# Interface mutations in a nanobody against a Sphingomonadaceae response regulator

The target was a response regulator from Sphingomonadaceae.

Target sequence: MGRSLVGQYILIVEDEYFIAADLARALEAEGATILGPFCDLVLAMKAARENHIDLALLDVNLNGEHCYSVAELLEDRAVPFLFLTGYDRATLPERFRSVPRLTKPFSTGAVLREIGQLVVD

Starting nanobody, numbered sequentially along the chain: QVQLQESGGGLVQPGGSLRLSCAASGSTSSIKRMGWYRQPPGKQREWVATIYSDGDTLYADSVKGRFAISRDNAKNTVYLQMNDLKPEDTAVYYCNARQGFALSWGQGTQVTVSS

This is the structural model for those sequences.
Amino acid sequence: MGRSLVGQYILIVEDEYFIAADLARALEAEGATILGPFCDLVLAMKAARENHIDLALLDVNLNGEHCYSVAELLEDRAVPFLFLTGYDRATLPERFRSVPRLTKPFSTGAVLREIGQLVVD
Amino acid sequence: QVQLQESGGGLVQPGGSLRLSCAASGSTSSIKRMGWYRQPPGKQREWVATIYSDGDTLYADSVKGRFAISRDNAKNTVYLQMNDLKPEDTAVYYCNARQGFALSWGQGTQVTVSS
């Protein structure tokens, strides 16, 4: 599966340092350019508005806040994304019910498989 | 389905200007963003500029200040004004449009910057 993400700009919004670092390294090994990882909603929103993004990985619970403002911007801009959810499997707003999600803990292989399904178009 | 047709490519000397056009037809009312990509000789396709339905624009660092993307809603056409062209801008330029997850590409137009 190597280099399957060459030329892709991927936003990561995740406040767990080790998870964020592992995701970034795995995606960079596939050729992606990483925006972030961001652990702050204000910075994530700024980055999402100001940068070209091909897809995004969004932690639903970011420092006790939900990332739905970022998700709304990405949806309005037709940027595919998936949610990363914690053990409690947070209830998503109706507009995001069909968005793919991965429950923590997840492997980087599982992330790569889900991303592959999103970029099949 | 959206169909895209690029035009305006050609040969130009360094420092010159070109304006590329991308006319969209078909089901255009749901387009959320349009953009320009380019593929230099022997290289992978790279992103150049994007215009969103809300009017925001974004540019690759290599073209900021030299290129401007704009939209004519009456003609369903997106433009790329390319100024101060350099030999490294030589590429096939592709227009694209995205409607949710659906992505449409044009066939491309050649831009050659050479003395």

Structures and effects on binding alike were computed, not measured in any experiment.

## CDR1 and CDR2

The first mutant combined R33L in CDR1 with L103I in CDR3, and the starting design served as the incumbent. Binder Arg33 had hydrogen-bonded through its side chain to the backbone of target Ile53, while binder Leu103 had no steady contact with the target. Owing to the two mutations, the complex was predicted to weaken greatly, and the incumbent was retained. The model gave no reliable placement for the variant, so its contacts could not be read. One plausible factor is that leucine cannot replace arginine's hydrogen bond, but the two mutations were not separated.

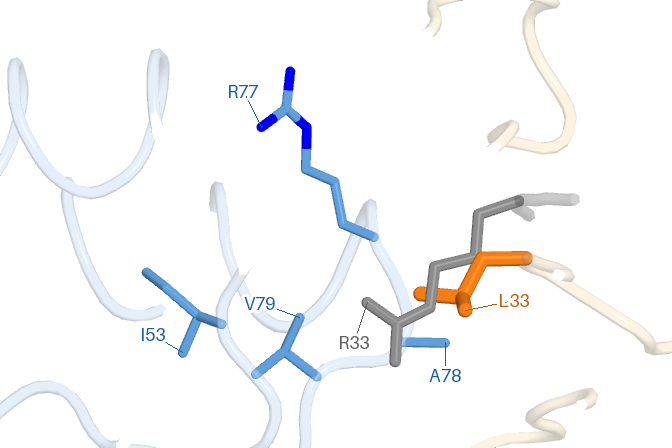
Close-up of R33L, with the old side chain in gray, the new one in orange and target residues Ile53, Arg77, Ala78 and Val79 in blue. Here and below, any dashes link polar atoms that lie close in one sampled model; a bond that most other predictions lack is treated as absent in the text.

The second mutant paired R33Q with Y52F in CDR2. Arg33 again started from its bond to the Ile53 backbone, and binder Tyr52 packed against target Arg77. The predicted binding of the R33Q, Y52F variant outperformed that of the incumbent, and both mutations were carried forward. The Gln33 side chain now hydrogen-bonded to the backbone of target Arg77, and Phe52 kept the packing on that residue's side chain. Elsewhere, binder Lys32 gained packing on target Asp76 and Arg77, and binder Arg98 formed a salt bridge with target Asp54. Glutamine may have helped by keeping a hydrogen bond without placing a positive charge near Arg77, although the share of each mutation is unknown.

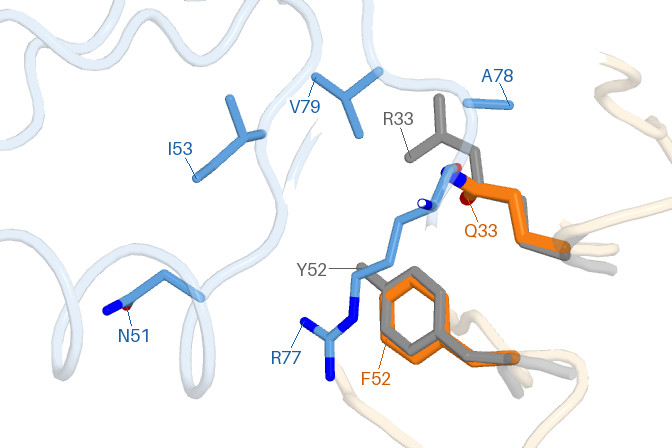
Close-up of R33Q and Y52F with target residues Asn51, Ile53, Arg77, Ala78 and Val79.

The next mutant carried T50S in CDR2, where binder Thr50 made only slight contact with target His52. Following T50S, the target was predicted to be bound worse than by the incumbent, which stayed in place. Ser50 touched His52 just as lightly, so the listed contacts do not account for the loss; the missing methyl group may have mattered.

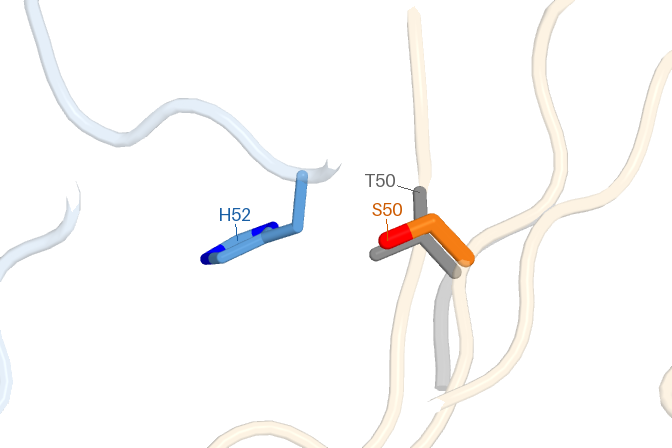
Close-up of T50S with target residue His52.

D56S came next, also in CDR2. Binder Asp56 had formed a salt bridge with target Arg77. Variant D56S, modelled against the target, showed essentially no change in predicted affinity, and the mutation was not carried forward. Ser56 made only light contact with Arg77. The salt bridge therefore seems to have contributed little overall, perhaps because pairing the charges also meant stripping water from them.

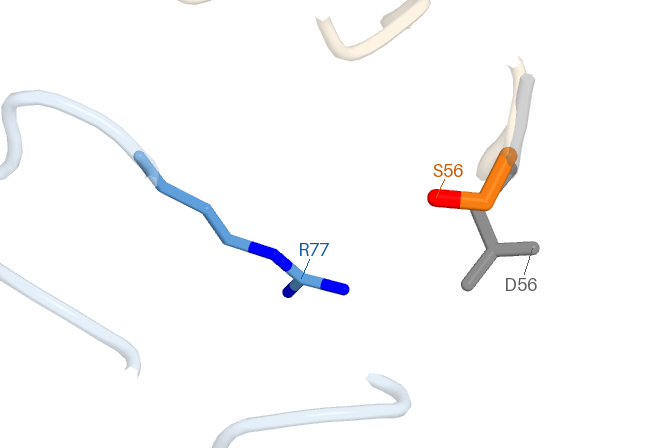
Close-up of D56S with target residue Arg77.

## CDR3 near target Asp54 and Ala78

G100Y replaced a CDR3 glycine that just brushed target Ala78. The likely effect of G100Y, by prediction, was binding neither stronger nor weaker, and Gly100 was kept. Tyr100 found no steady contact of its own, and framework residue Tyr37 of the binder lost a hydrogen bond to target Asp54. The added ring probably remained largely outside the interface.

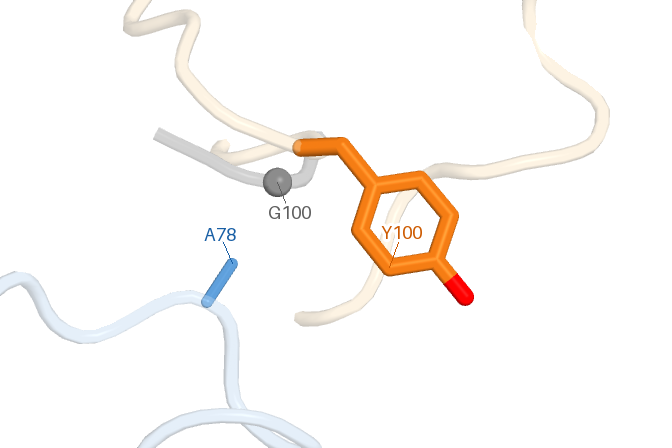
Close-up of G100Y with target residue Ala78.

R98V changed a CDR3 arginine that formed a salt bridge with target Asp54 and packed against target Ala78. Between R98V and the incumbent, predicted binding gave a large advantage to the incumbent, so Arg98 remained. No dependable pose was obtained for the variant. Valine carries no charge to pair with Asp54, which is a likely reason for the drop.

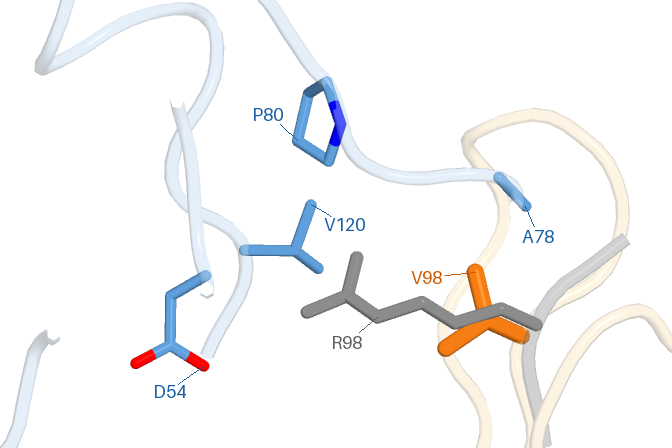
Close-up of R98V with target residues Asp54, Ala78, Pro80 and Val120.

## The three CDRs across the target surface

F52L returned to the CDR2 position where binder Phe52 packed on target Arg77. Owing to F52L, the complex was predicted to weaken, and Phe52 was retained. Leu52 still packed on Arg77, and there were gains nearby: binder Thr50 hydrogen-bonded to target His52, and binder Leu58 packed on the same histidine. The salt bridge between binder Asp56 and Arg77 was lost, but D56S had shown that this loss alone need not cost much. The absence of an aromatic ring beside the arginine is a more likely cause.

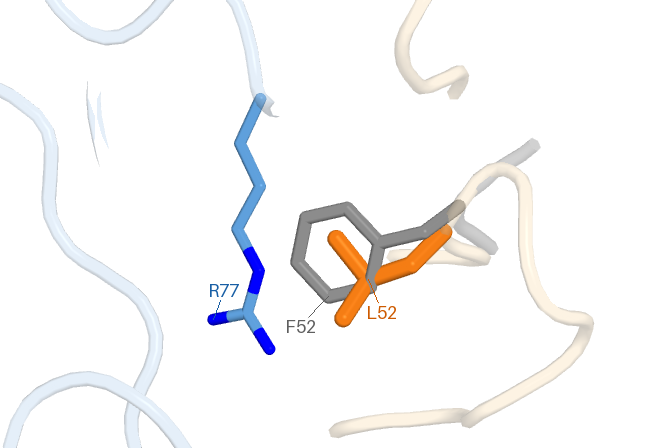
Close-up of F52L with target residue Arg77.

The following mutant joined K32R in CDR1 with L58R in CDR2. Binder Lys32 had packed on target Asp76, Arg77 and Ala78, and binder Leu58 on target Glu50 and Asn51. The predicted binding of the K32R, L58R variant fell far short of the incumbent's, and neither mutation was kept. With no trustworthy pose, the new contacts are unknown. K32R preserved the positive charge, whereas L58R put a charge where an apolar side chain had been; the latter may be the more disruptive change, but the pair was not separated.

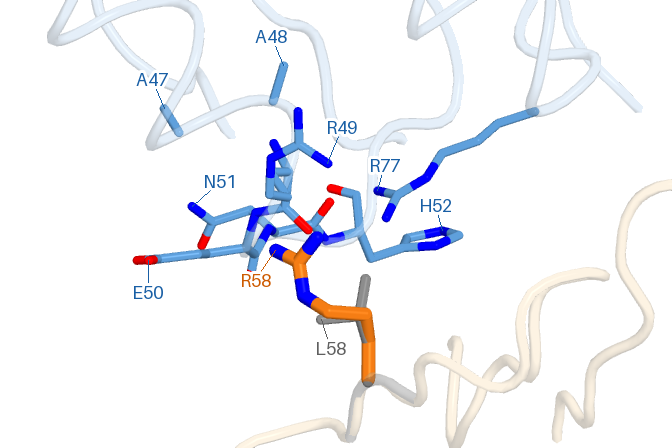
Close-up of L58R, laid onto the earlier design's pose, with target residues Ala47, Ala48, Arg49, Glu50, Asn51, His52 and Arg77.

L103W altered the CDR3 leucine that had no steady contact with the target. Following L103W, the target was predicted to be bound worse than by the incumbent, and Leu103 stayed. Trp103 only grazed target Asp54, while binder Tyr37 lost its hydrogen bond to target His52. The bulk of tryptophan may have disturbed its surroundings without earning a firm contact in return.

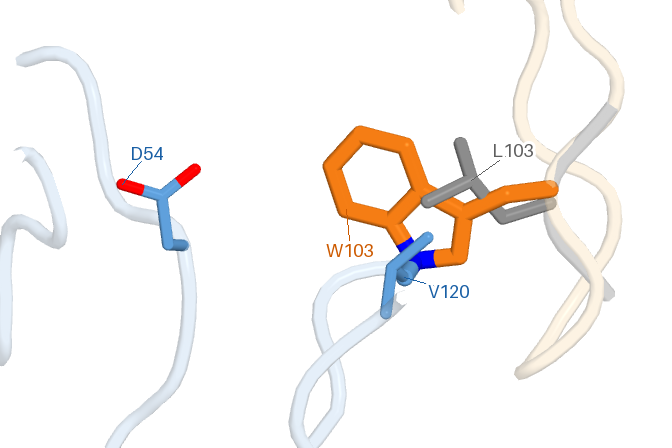
Close-up of L103W with target residues Asp54 and Val120.

R98W tested a large aromatic side chain where binder Arg98 bridged to target Asp54 and packed on target Ala78. Variant R98W, modelled against the target, showed a large predicted loss in affinity, and the incumbent was unchanged. The pose was again too uncertain to interpret. Tryptophan offers size but no positive charge, so the result fits the same explanation as R98V: a charge facing Asp54 was probably needed.

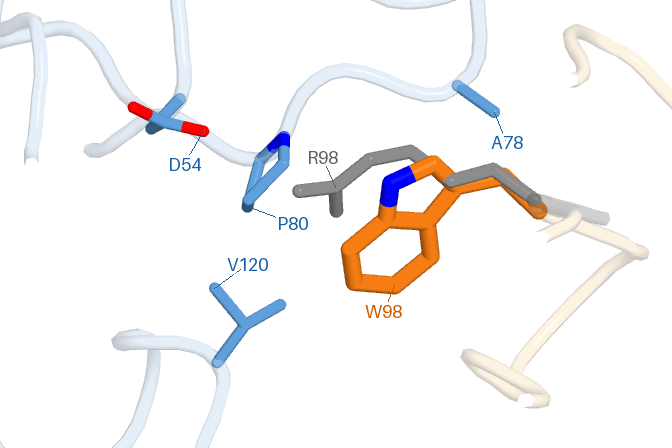
Close-up of R98W, laid onto the earlier design's pose, with target residues Asp54, Ala78, Pro80 and Val120.

L58F and L103V were then introduced together. Leu58 packed on target Glu50 and Asn51, and Leu103 still lacked a steady partner. The likely effect of L58F and L103V, by prediction, was weaker binding, and both were dropped. Phe58 packed on the same two residues, and Val103 lightly touched target Val120. Binder Thr50 gained a hydrogen bond to target His52, and binder Asp54 gained a salt bridge with target Arg77, but binder Arg98 no longer packed on target Ala78. These mixed changes do not clearly explain the loss, nor do they show which mutation caused it.

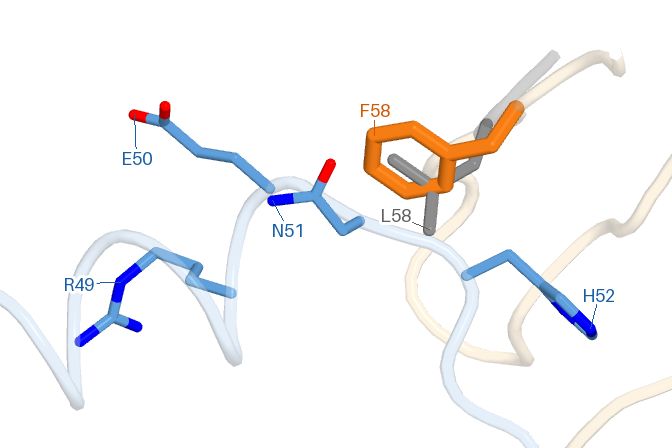
Close-up of L58F with target residues Arg49, Glu50, Asn51 and His52.

Another double mutant combined F52T in CDR2 with G100H in CDR3. Phe52 packed on target Arg77, and Gly100 lightly touched target Ala78. Between F52T, G100H and the incumbent, predicted binding gave a large advantage to the incumbent, which was retained. The model did not settle on a reliable pose. Threonine is smaller than phenylalanine and lacks its ring, a possible cause, though a contribution from His100 cannot be excluded.

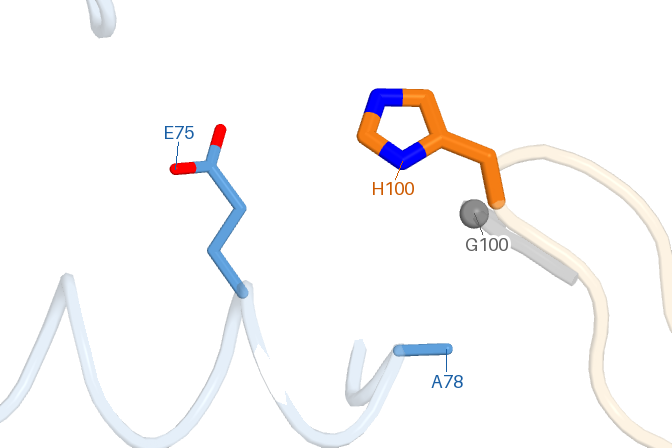
Close-up of G100H, laid onto the earlier design's pose, with target residues Glu75 and Ala78.

F52R changed the same Phe52, with its packing on target Arg77, as a single mutation. Owing to F52R, the complex was predicted to weaken severely, and Phe52 was kept. No contacts could be assigned with confidence. An arginine here would bring one positive charge close to another on the target, so repulsion is a reasonable inference.

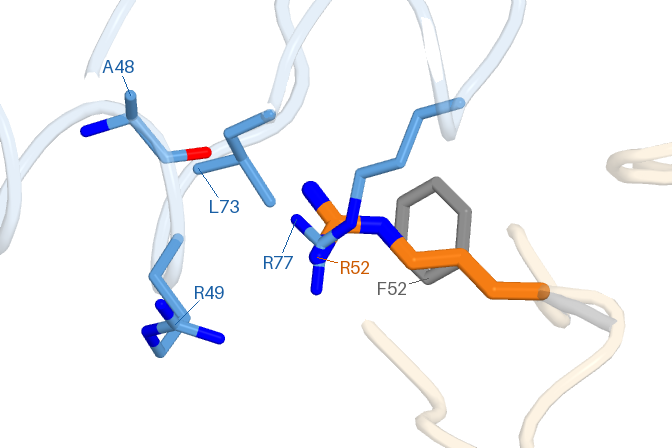
Close-up of F52R, laid onto the earlier design's pose, with target residues Ala48, Arg49, Leu73 and Arg77.

Q33L acted on the CDR1 glutamine whose side chain hydrogen-bonded to the backbone of target Arg77. The Q33L variant's predicted binding fell far below the incumbent's, and Gln33 was retained. The pose was not reliable. Leucine cannot make a side-chain hydrogen bond, which probably explains much of the loss, this time without a second mutation to cloud the comparison.

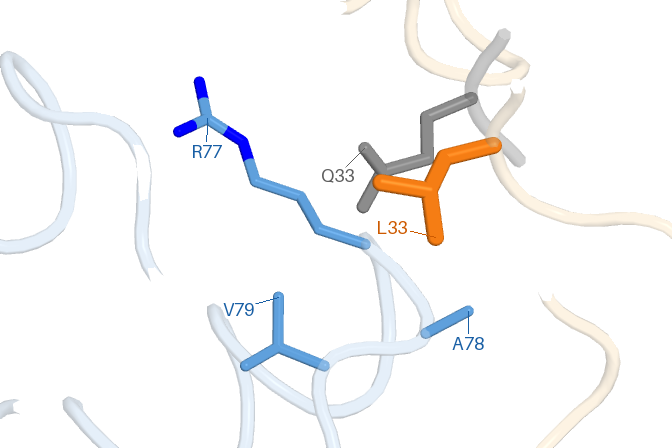
Close-up of Q33L with target residues Arg77, Ala78 and Val79.

## CDR3 along target Pro80 and Val120

F101R replaced a CDR3 phenylalanine that packed on target Val79 and Pro80. Following F101R, the target was predicted to be bound better than by the incumbent, and the mutation was carried forward. Arg101 made only light contact with target Ser98, Pro100 and Leu118, and binder Tyr37 lost its hydrogen bond to target Asp54. The visible contacts therefore do not explain the gain.

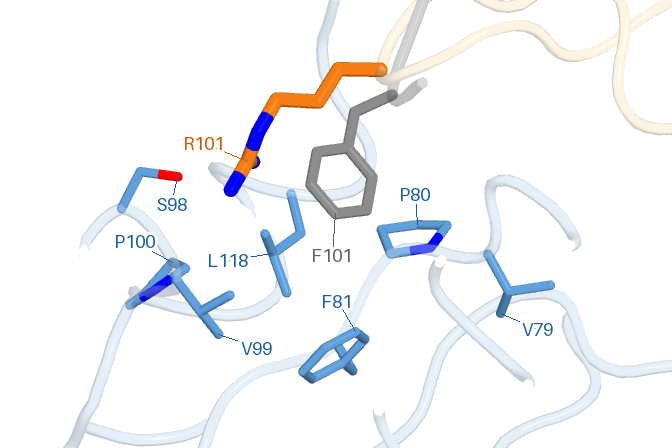
Close-up of F101R with target residues Val79, Pro80, Phe81, Ser98, Val99, Pro100 and Leu118.

L103Q changed binder Leu103, which still had no steady contact with the target. Variant L103Q, modelled against the target, showed a predicted gain in affinity and became the incumbent. The Gln103 side chain hydrogen-bonded to the backbone of target Val120, whereas binder Arg98 lost its packing on target Ala78. The new polar contact plausibly outweighed that loss; none of the other side chains modelled at position 103 had been seen to make it.

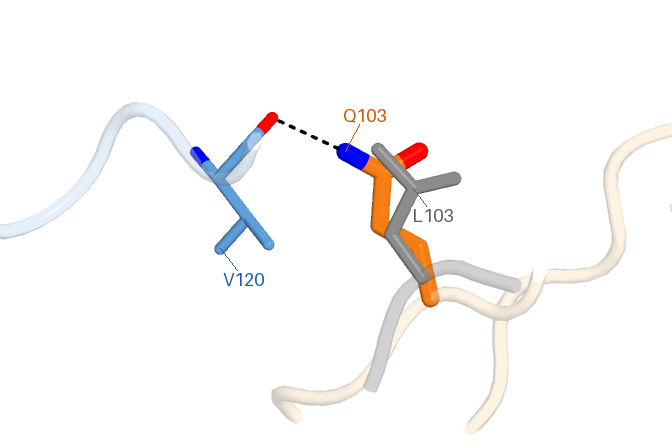
Close-up of L103Q with target residue Val120.

## The assembled interface

The best design overall was this L103Q mutant, which combined R33Q, Y52F, F101R and L103Q. It was predicted to bind far better than the starting nanobody, with moderate confidence in the modelled interface.

Final sequence: QVQLQESGGGLVQPGGSLRLSCAASGSTSSIKQMGWYRQPPGKQREWVATIFSDGDTLYADSVKGRFAISRDNAKNTVYLQMNDLKPEDTAVYYCNARQGRAQSWGQGTQVTVSS

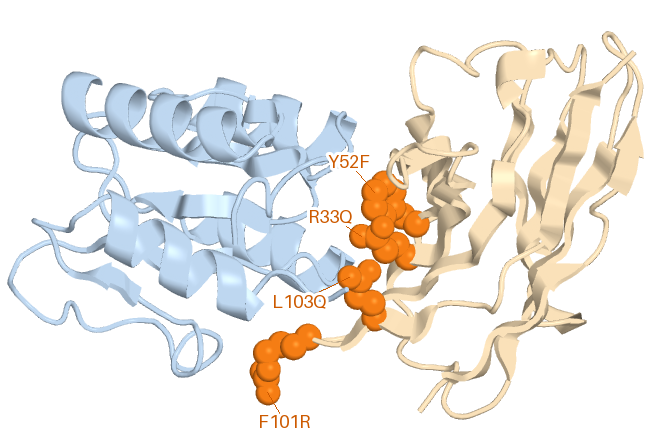
The whole final complex, with the target in pale blue, the binder in pale orange and the side chains that differ from the start as orange spheres.

## What this target wants from a binder

The predictions favor a binder that surrounds target Arg77 without adding positive charge directly against it. Position 52 should be aromatic: phenylalanine surpassed leucine and arginine in single mutants, though its edge over tyrosine was never isolated. Position 33 wants an uncharged side chain that can hydrogen-bond, as glutamine does; leucine should be avoided.

Position 98 calls for arginine opposite target Asp54, since neither valine nor tryptophan sufficed. At position 103, glutamine was favored for its reach to the Val120 backbone, and tryptophan was not. Arginine was preferred to phenylalanine at position 101, for reasons the contacts leave open.

Leucine at 58 and lysine at 32 are best left alone, although their replacements were only tested in pairs. Threonine at 50 was preferred to serine. Positions 56 and 100 appeared more tolerant, as D56S and G100Y alone changed little, so effort is better spent elsewhere.